A tyrosine, with a pair of leucines on one side and a glycine on the other, marks the strand where a 93-residue minibinder is modelled to meet its target, the uncharacterized protein AF_1993 of Archaeoglobus fulgidus. Every complex described here is a predicted structure, and every effect on binding is computed rather than measured.

The target sequence: NYYYEANYDKELVAYDEGVFNDRVHFTSELLGPGTYRIIAGGTGIVEDIEIIDRSGNVVAKHEDTTNLLYGSSNSFVVRVNYAPPNPGEEYEATIEIYRYVEK

The starting binder: SKVRIVIKITADSEEEAWRLVEEILRFALELARKLGRKIRYKIKQEDGRFEIEIFVQAEDPEVAEEFAKRLEQLAREIADQMGVKVEITIEVE

Predicted complex (target, then binder):
Amino acid sequence: NYYYEANYDKELVAYDEGVFNDRVHFTSELLGPGTYRIIAGGTGIVEDIEIIDRSGNVVAKHEDTTNLLYGSSNSFVVRVNYAPPNPGEEYEATIEIYRYVEK
Amino acid sequence: SKVRIVIKITADSEEEAWRLVEEILRFALELARKLGRKIRYKIKQEDGRFEIEIFVQAEDPEVAEEFAKRLEQLAREIADQMGVKVEITIEVE
């Protein structure tokens, strides 16, 4: 993503990591309007990345990527859902959320 | 009513595609502000192809249609000026 990286700075606004053996989720603080990069990683299964509005409603669900470039003109919360690759198997889960700001 | 606008971009370079994405988003955000609406957007990049999905909610179907029409017109105009190909799909719920 040469152009975007050359013209915008990334500000880390959320980070978490852990080792688990069951289903878990990460839920961010309320994020303001803007363009964000949401990266869900580790050795587990990323089931989905959900976008939640101020009222607690899930307004979008992304099951097709673990590196999501998403934006909104309103505030929202990110929730990422993880599962073990096999029942009871230990796995790593990571979440990084960056906000893009003009240089 | 919910409107989903998908703009698929094929450009000679990543730089050109990103410029078009930025122009489209700038216009979409300004248009949404003028119409008193909120938008969400998702940008995908795979194998040199770009796709921007813009979502808008409007109680009035006419507002949602106006947003989509104006955005499509702008996207096609800028793409033509840049020599970039676009495919635009509009879905209304």

The binder's second strand pairs with the target from Leu69 to Ser73, while its first helix lies against target Tyr3, Tyr4 and Tyr8. Each mutant alters the binder and is compared with the parent sequence, meaning the best design up to that point.

True or false: V21R with I39S would boost the binder's predicted affinity? Val21, in the first helix, has no lasting contact with the target, and Ile39, in the second strand, hydrogen-bonds through its backbone to target Ser73. False; predicted affinity goes down, and the parent sequence stays. The mutant cannot be placed reliably on the target. Serine could make the same backbone bonds, so the trouble may be that polar side chains disturb the binder's own hydrophobic packing. Either change could be responsible.

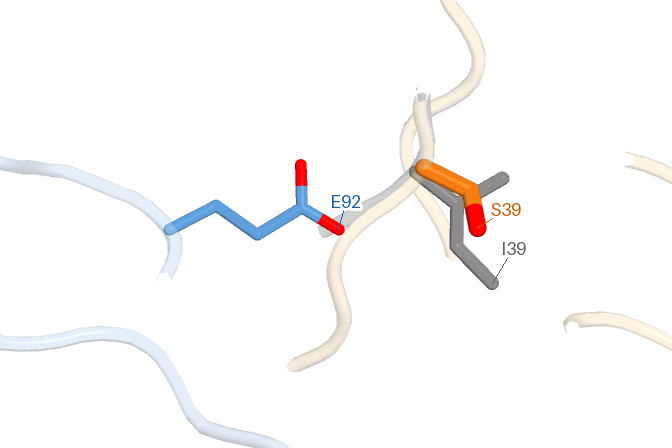
I39S with the old binder laid onto the new pose, showing the old side chain in gray, the new one in orange and target Glu92 in blue. The close-ups each come from a single predicted structure, whose polar contacts are dashed; the text follows the consensus of the predictions, so the two can differ.

Can you tell whether V21L with R37I improves or worsens binding? Neither Val21 nor Arg37, in the loop before the second strand, keeps a steady hold on the target. The pair greatly improves predicted binding and enters the parent sequence. Leu21 still has no regular target partner, Ile37 only grazes target Ser73, and binder Glu22 even comes near the like charge of target Glu102. These contacts do not explain the gain, which may come from better packing within the binder.

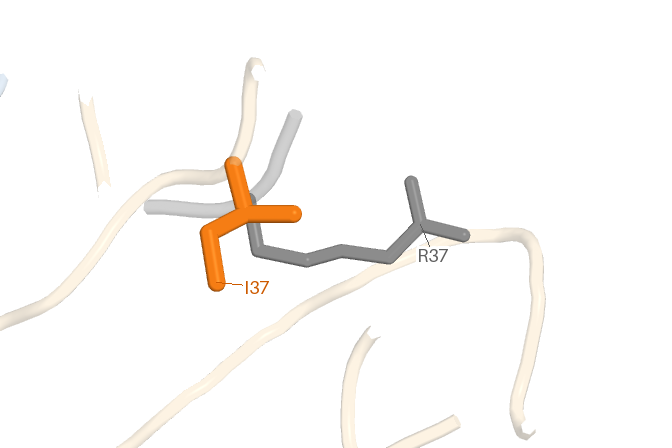
R37I, with no target residue near enough to be drawn.

Would you say Y41T weakens or strengthens the binder's grip? Tyr41, midway along the second strand, hydrogen-bonds to target Thr35, rests against Thr35, Gly71 and Ser72, and pairs its backbone with Gly71. The change sharply weakens the predicted grip and is dropped. No dependable bound arrangement emerges. Glycine leaves an open patch that a broad ring can cover, and threonine is probably too short to cover it, despite having a hydroxyl of its own.

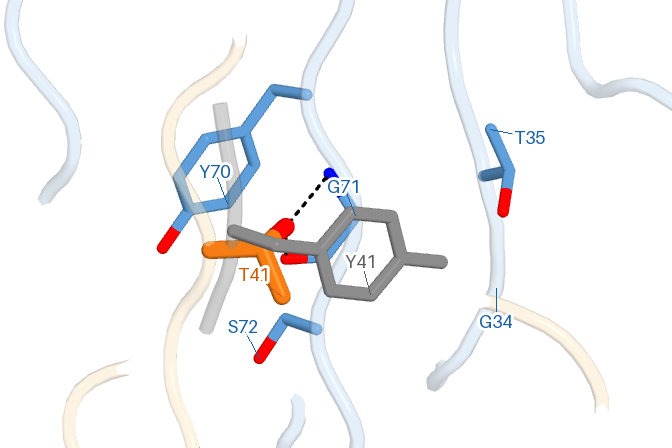
Y41T beside target Gly34, Thr35, Tyr70, Gly71 and Ser72.

True or false: R40Q with I43Y would raise affinity? In the second strand, Arg40 lies against target Val59 and Tyr70, while Ile43 touches Leu69 and pairs with its backbone. False; computed affinity falls, and neither change is kept. Gln40 retains Tyr70, gives up Val59, meets Ser72 and hydrogen-bonds to Asn74. Tyr43 preserves the Leu69 contacts and adds a hydrogen bond to target Tyr4. Elsewhere contacts both form and break, with binder Lys38 leaving target Asn74. New hydrogen bonds must repay the cost of shedding water, and these may not make up for the altered packing.

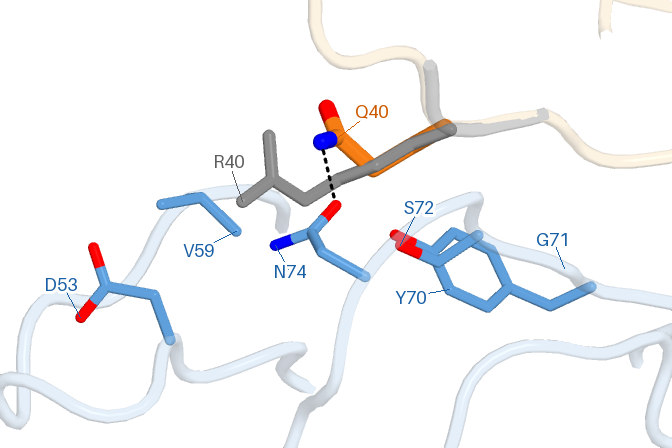
R40Q among target Asp53, Val59, Tyr70, Ser72 and Asn74.

Does K42H with Q45H improve or worsen binding? On the same strand, Lys42 forms a salt bridge with target Asp64, hydrogen-bonds to His62 and leans on His62 and Leu68, while Gln45 just brushes Asn1. Predicted binding worsens, so the parent sequence stands. His42 still touches His62 and Leu68 but lacks the salt bridge and hydrogen bond, and His45 meets target Tyr2. Short and mostly uncharged, histidine is plausibly a poor partner for Asp64, although binder Glu22 also loses its hydrogen bond to target Tyr8.

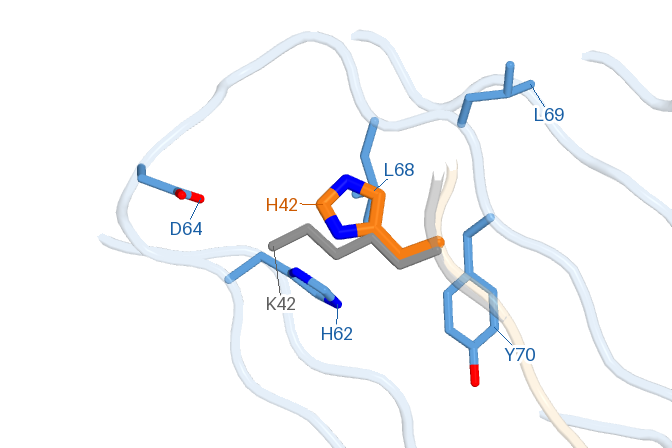
K42H with target His62, Asp64, Leu68, Leu69 and Tyr70.

Would K42R with Q45I weaken or strengthen the grip? Again the starting points are the lysine bridged to target Asp64 and the glutamine skimming Asn1. The modelled grip becomes far stronger, and both changes are carried forward. Arg42 keeps the salt bridge and the packing against His62 and Leu68, while Ile45 only skims Asn1. Binder Leu29 settles against target Ser73, and binder Lys44 loses its own bridge to Asp64. A long, positive side chain at position 42 fits all the variants seen there, but the gain could also owe much to isoleucine's preference for strands.

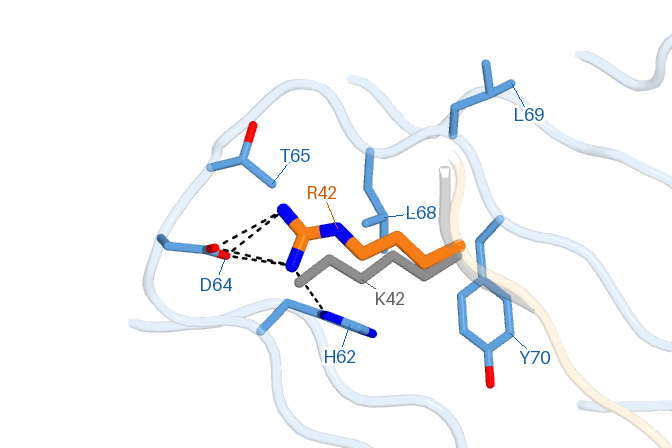
K42R with target His62, Asp64, Thr65, Leu68 and Tyr70.

True or false: I39S with I43F would boost affinity? These isoleucines pair their backbones with target Ser73 and Leu69 respectively, and Ile43 also nestles against Leu69. False; predicted affinity drops steeply, and the mutant is set aside. It yields no trustworthy complex to inspect. Both mutants containing Ser39 fare poorly, as do both with a ring at position 43. This suggests that branched hydrophobic residues support the strand, though neither position is changed alone.

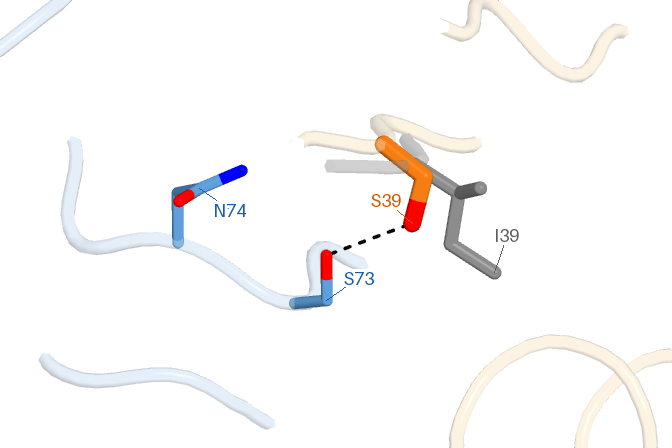
I39S next to target Ser73 and Asn74.

Can you tell whether E14I with K38M improves or worsens binding? Glu14, in the first helix, hydrogen-bonds to the backbone of target Asn1, and Lys38, early in the second strand, rests on Asn74. Neither; the prediction looks neutral, and the parent sequence is retained. Ile14 lies against target Tyr3, Met38 keeps Asn74, and binder Trp18 gains contact with target Asn7 and Tyr8. The added contacts may simply balance the lost hydrogen bond.

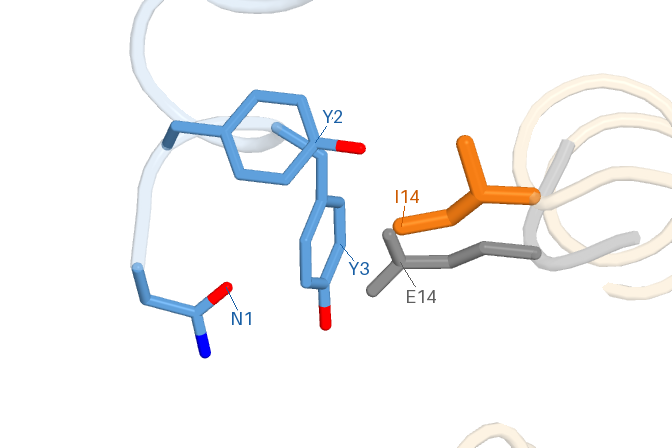
E14I near target Asn1, Tyr2 and Tyr3.

Do you expect E15I with K38W to loosen or tighten the grip? Glu15 sits in the first helix against target Tyr3, and Lys38 against Asn74. Neither; the computed grip is essentially unchanged, and the pair is not adopted. Ile15 stays on Tyr3, while Trp38 spreads over target Asp53, Val59 and Asn74 and hydrogen-bonds to Ser72. A larger footprint need not make a better design, perhaps because this patch offers little reward for being covered.

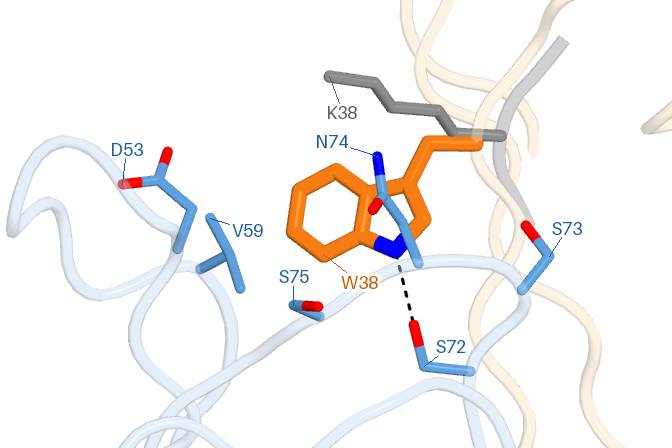
K38W with target Asp53, Val59, Ser72, Ser73 and Asn74.

True or false: K38F with Q57E would raise affinity? Lys38 still touches target Asn74, whereas Gln57, in the third strand, has no consistent target contact. True, predicted affinity goes up slightly, and this mutant becomes the parent sequence. Phe38 rests on the same asparagine, Glu57 makes glancing contact with target Val59, and binder Glu14 loses its bond to target Asn1. The contacts offer no clear reason for the small gain, and neither change can claim it alone.

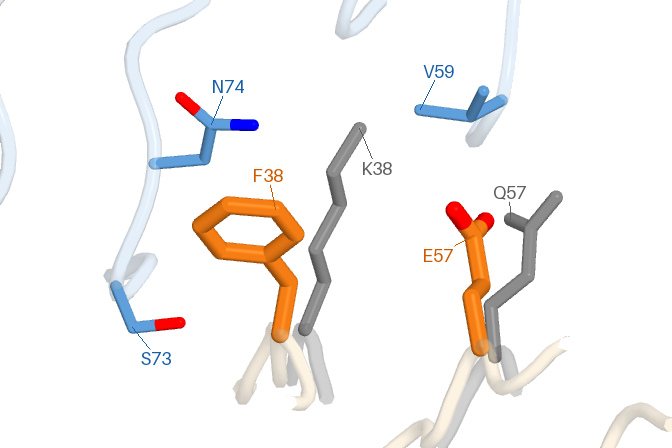
K38F and Q57E with target Val59, Ser73 and Asn74.

Can you say whether W18Y with F38T improves or worsens binding? Trp18, in the first helix, presses against target Tyr3 and Tyr4, and Phe38 against Asn74. Neither; modelled binding is about level, so the parent sequence holds. Tyr18 keeps both tyrosines and adds packing and a hydrogen bond with target Asn1, while Thr38 touches and hydrogen-bonds to Asn74. These polar contacts may be worth little more than the bonds to water they replace.

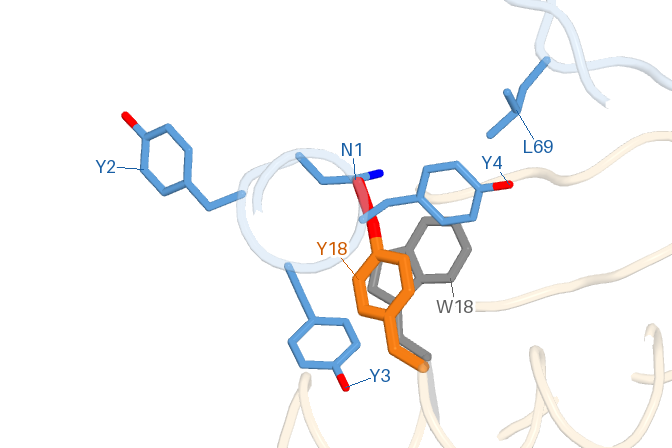
W18Y with target Asn1, Tyr2, Tyr3, Tyr4 and Leu69.

Would you say E14P with W18F weakens or strengthens the grip? Glu14 now lies only lightly against target Asn1 and Tyr2, while Trp18 sits on Tyr3 and Tyr4. The predicted grip strengthens, and both changes join the parent sequence. Pro14 meets target Tyr3, and Phe18 fits against Tyr3, Tyr4 and Asn7. Binder Ile43 now reaches Tyr4, while binder Glu15 leaves Tyr3. Proline is often tolerated near a helix's start, and together with a smaller ring it may let the surfaces fit more closely. Reaching Tyr3 and Asn7 is unlikely to be the whole story, since the neutral Ile14 mutant does that too.

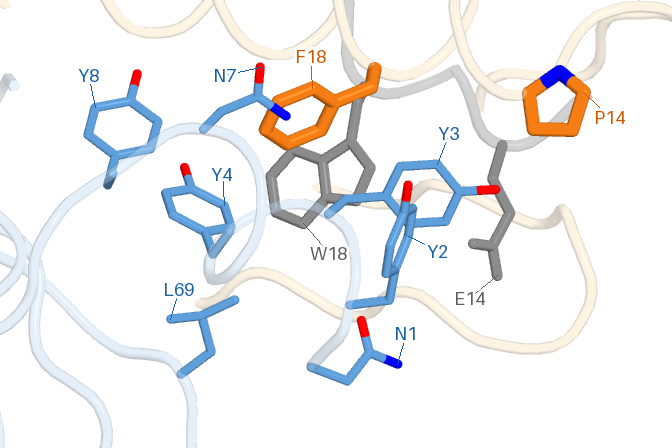
W18F and E14P with target Asn1, Tyr3, Tyr4, Asn7, Tyr8 and Leu69.

True or false: F38N alone would boost affinity? In the parent sequence, Phe38 lies across target Ser73 and Asn74. False; predicted affinity stays level, and phenylalanine remains. Asn38 hydrogen-bonds to Ser73 and keeps touching Asn74, while binder Arg40 loses its packing with target Tyr70. This isolated change suggests that position 38 has no particular need for a ring.

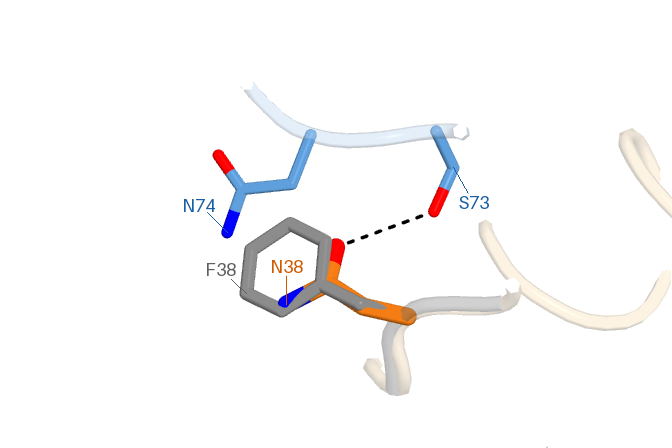
F38N beside target Ser73 and Asn74.

Can you tell whether Y41Q improves or worsens binding? Tyr41 still covers target Thr35, Gly71 and Ser72 and pairs with Gly71, and it now hydrogen-bonds to the Gly34 backbone as well as to Thr35. Predicted binding is far worse, and the change is discarded. The mutant finds no convincing position on the target. Glutamine is longer than threonine and can also form hydrogen bonds, so what both probably lack is the flat, rigid ring.

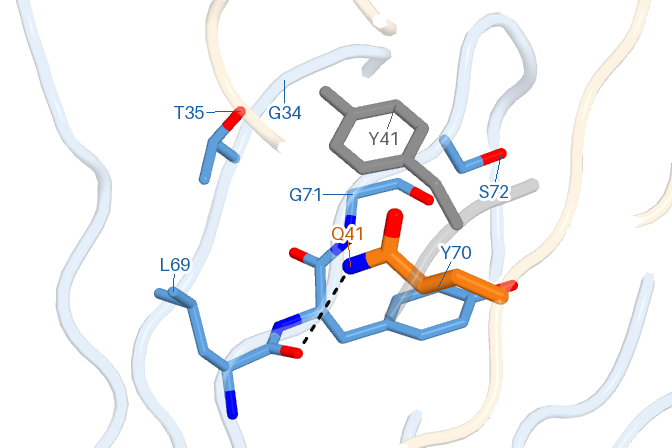
Y41Q with target Gly34, Thr35, Leu69, Tyr70, Gly71 and Ser72.

The best design overall carries E14P, W18F, V21L, R37I, K38F, K42R, Q45I and Q57E. It ranks far above the start, and its interface is predicted with confidence.

Its sequence: SKVRIVIKITADSPEEAFRLLEEILRFALELARKLGIFIRYRIKIEDGRFEIEIFVEAEDPEVAEEFAKRLEQLAREIADQMGVKVEITIEVE

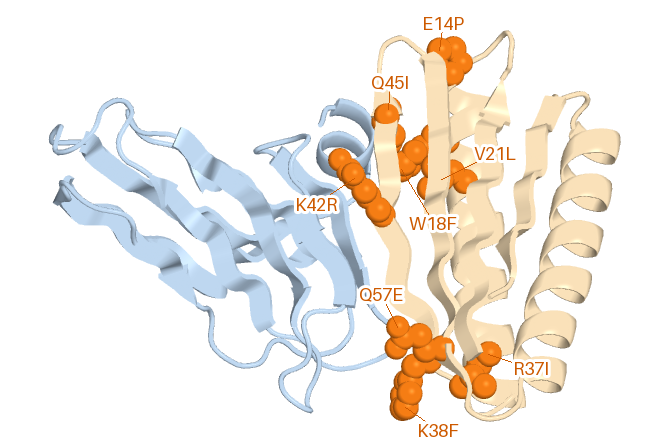
The whole final complex, with the target in pale blue, the binder in pale orange and the side chains that differ from the start as orange spheres.

Against this target, the predictions favor a binder strand whose positions 39, 41 and 43 pair with the backbone of target Ser73, Gly71 and Leu69. The clearest preference is for tyrosine at 41, lying over Gly71 and bonding to Gly34 and Thr35. Less directly, paired changes support isoleucine at 39, 43 and 45, arginine at 40 against target Val59 and Tyr70, and a long, positive residue at 42 to reach Asp64.

Around target Tyr3 and Tyr4, the predictions favor compact nonpolar packing, supplied here by binder Pro14, Phe18, Ile43, Ile45 and Phe50, with Glu22 bonding to target Tyr8. Leucine at 21 and isoleucine at 37 are favored together despite scarcely meeting the target, and position 38 accepts many side chains. The changes to avoid are those that remove the ring at 41 and, more tentatively, those that put polar residues at 21 or 39, a ring at 43 or histidine at 42.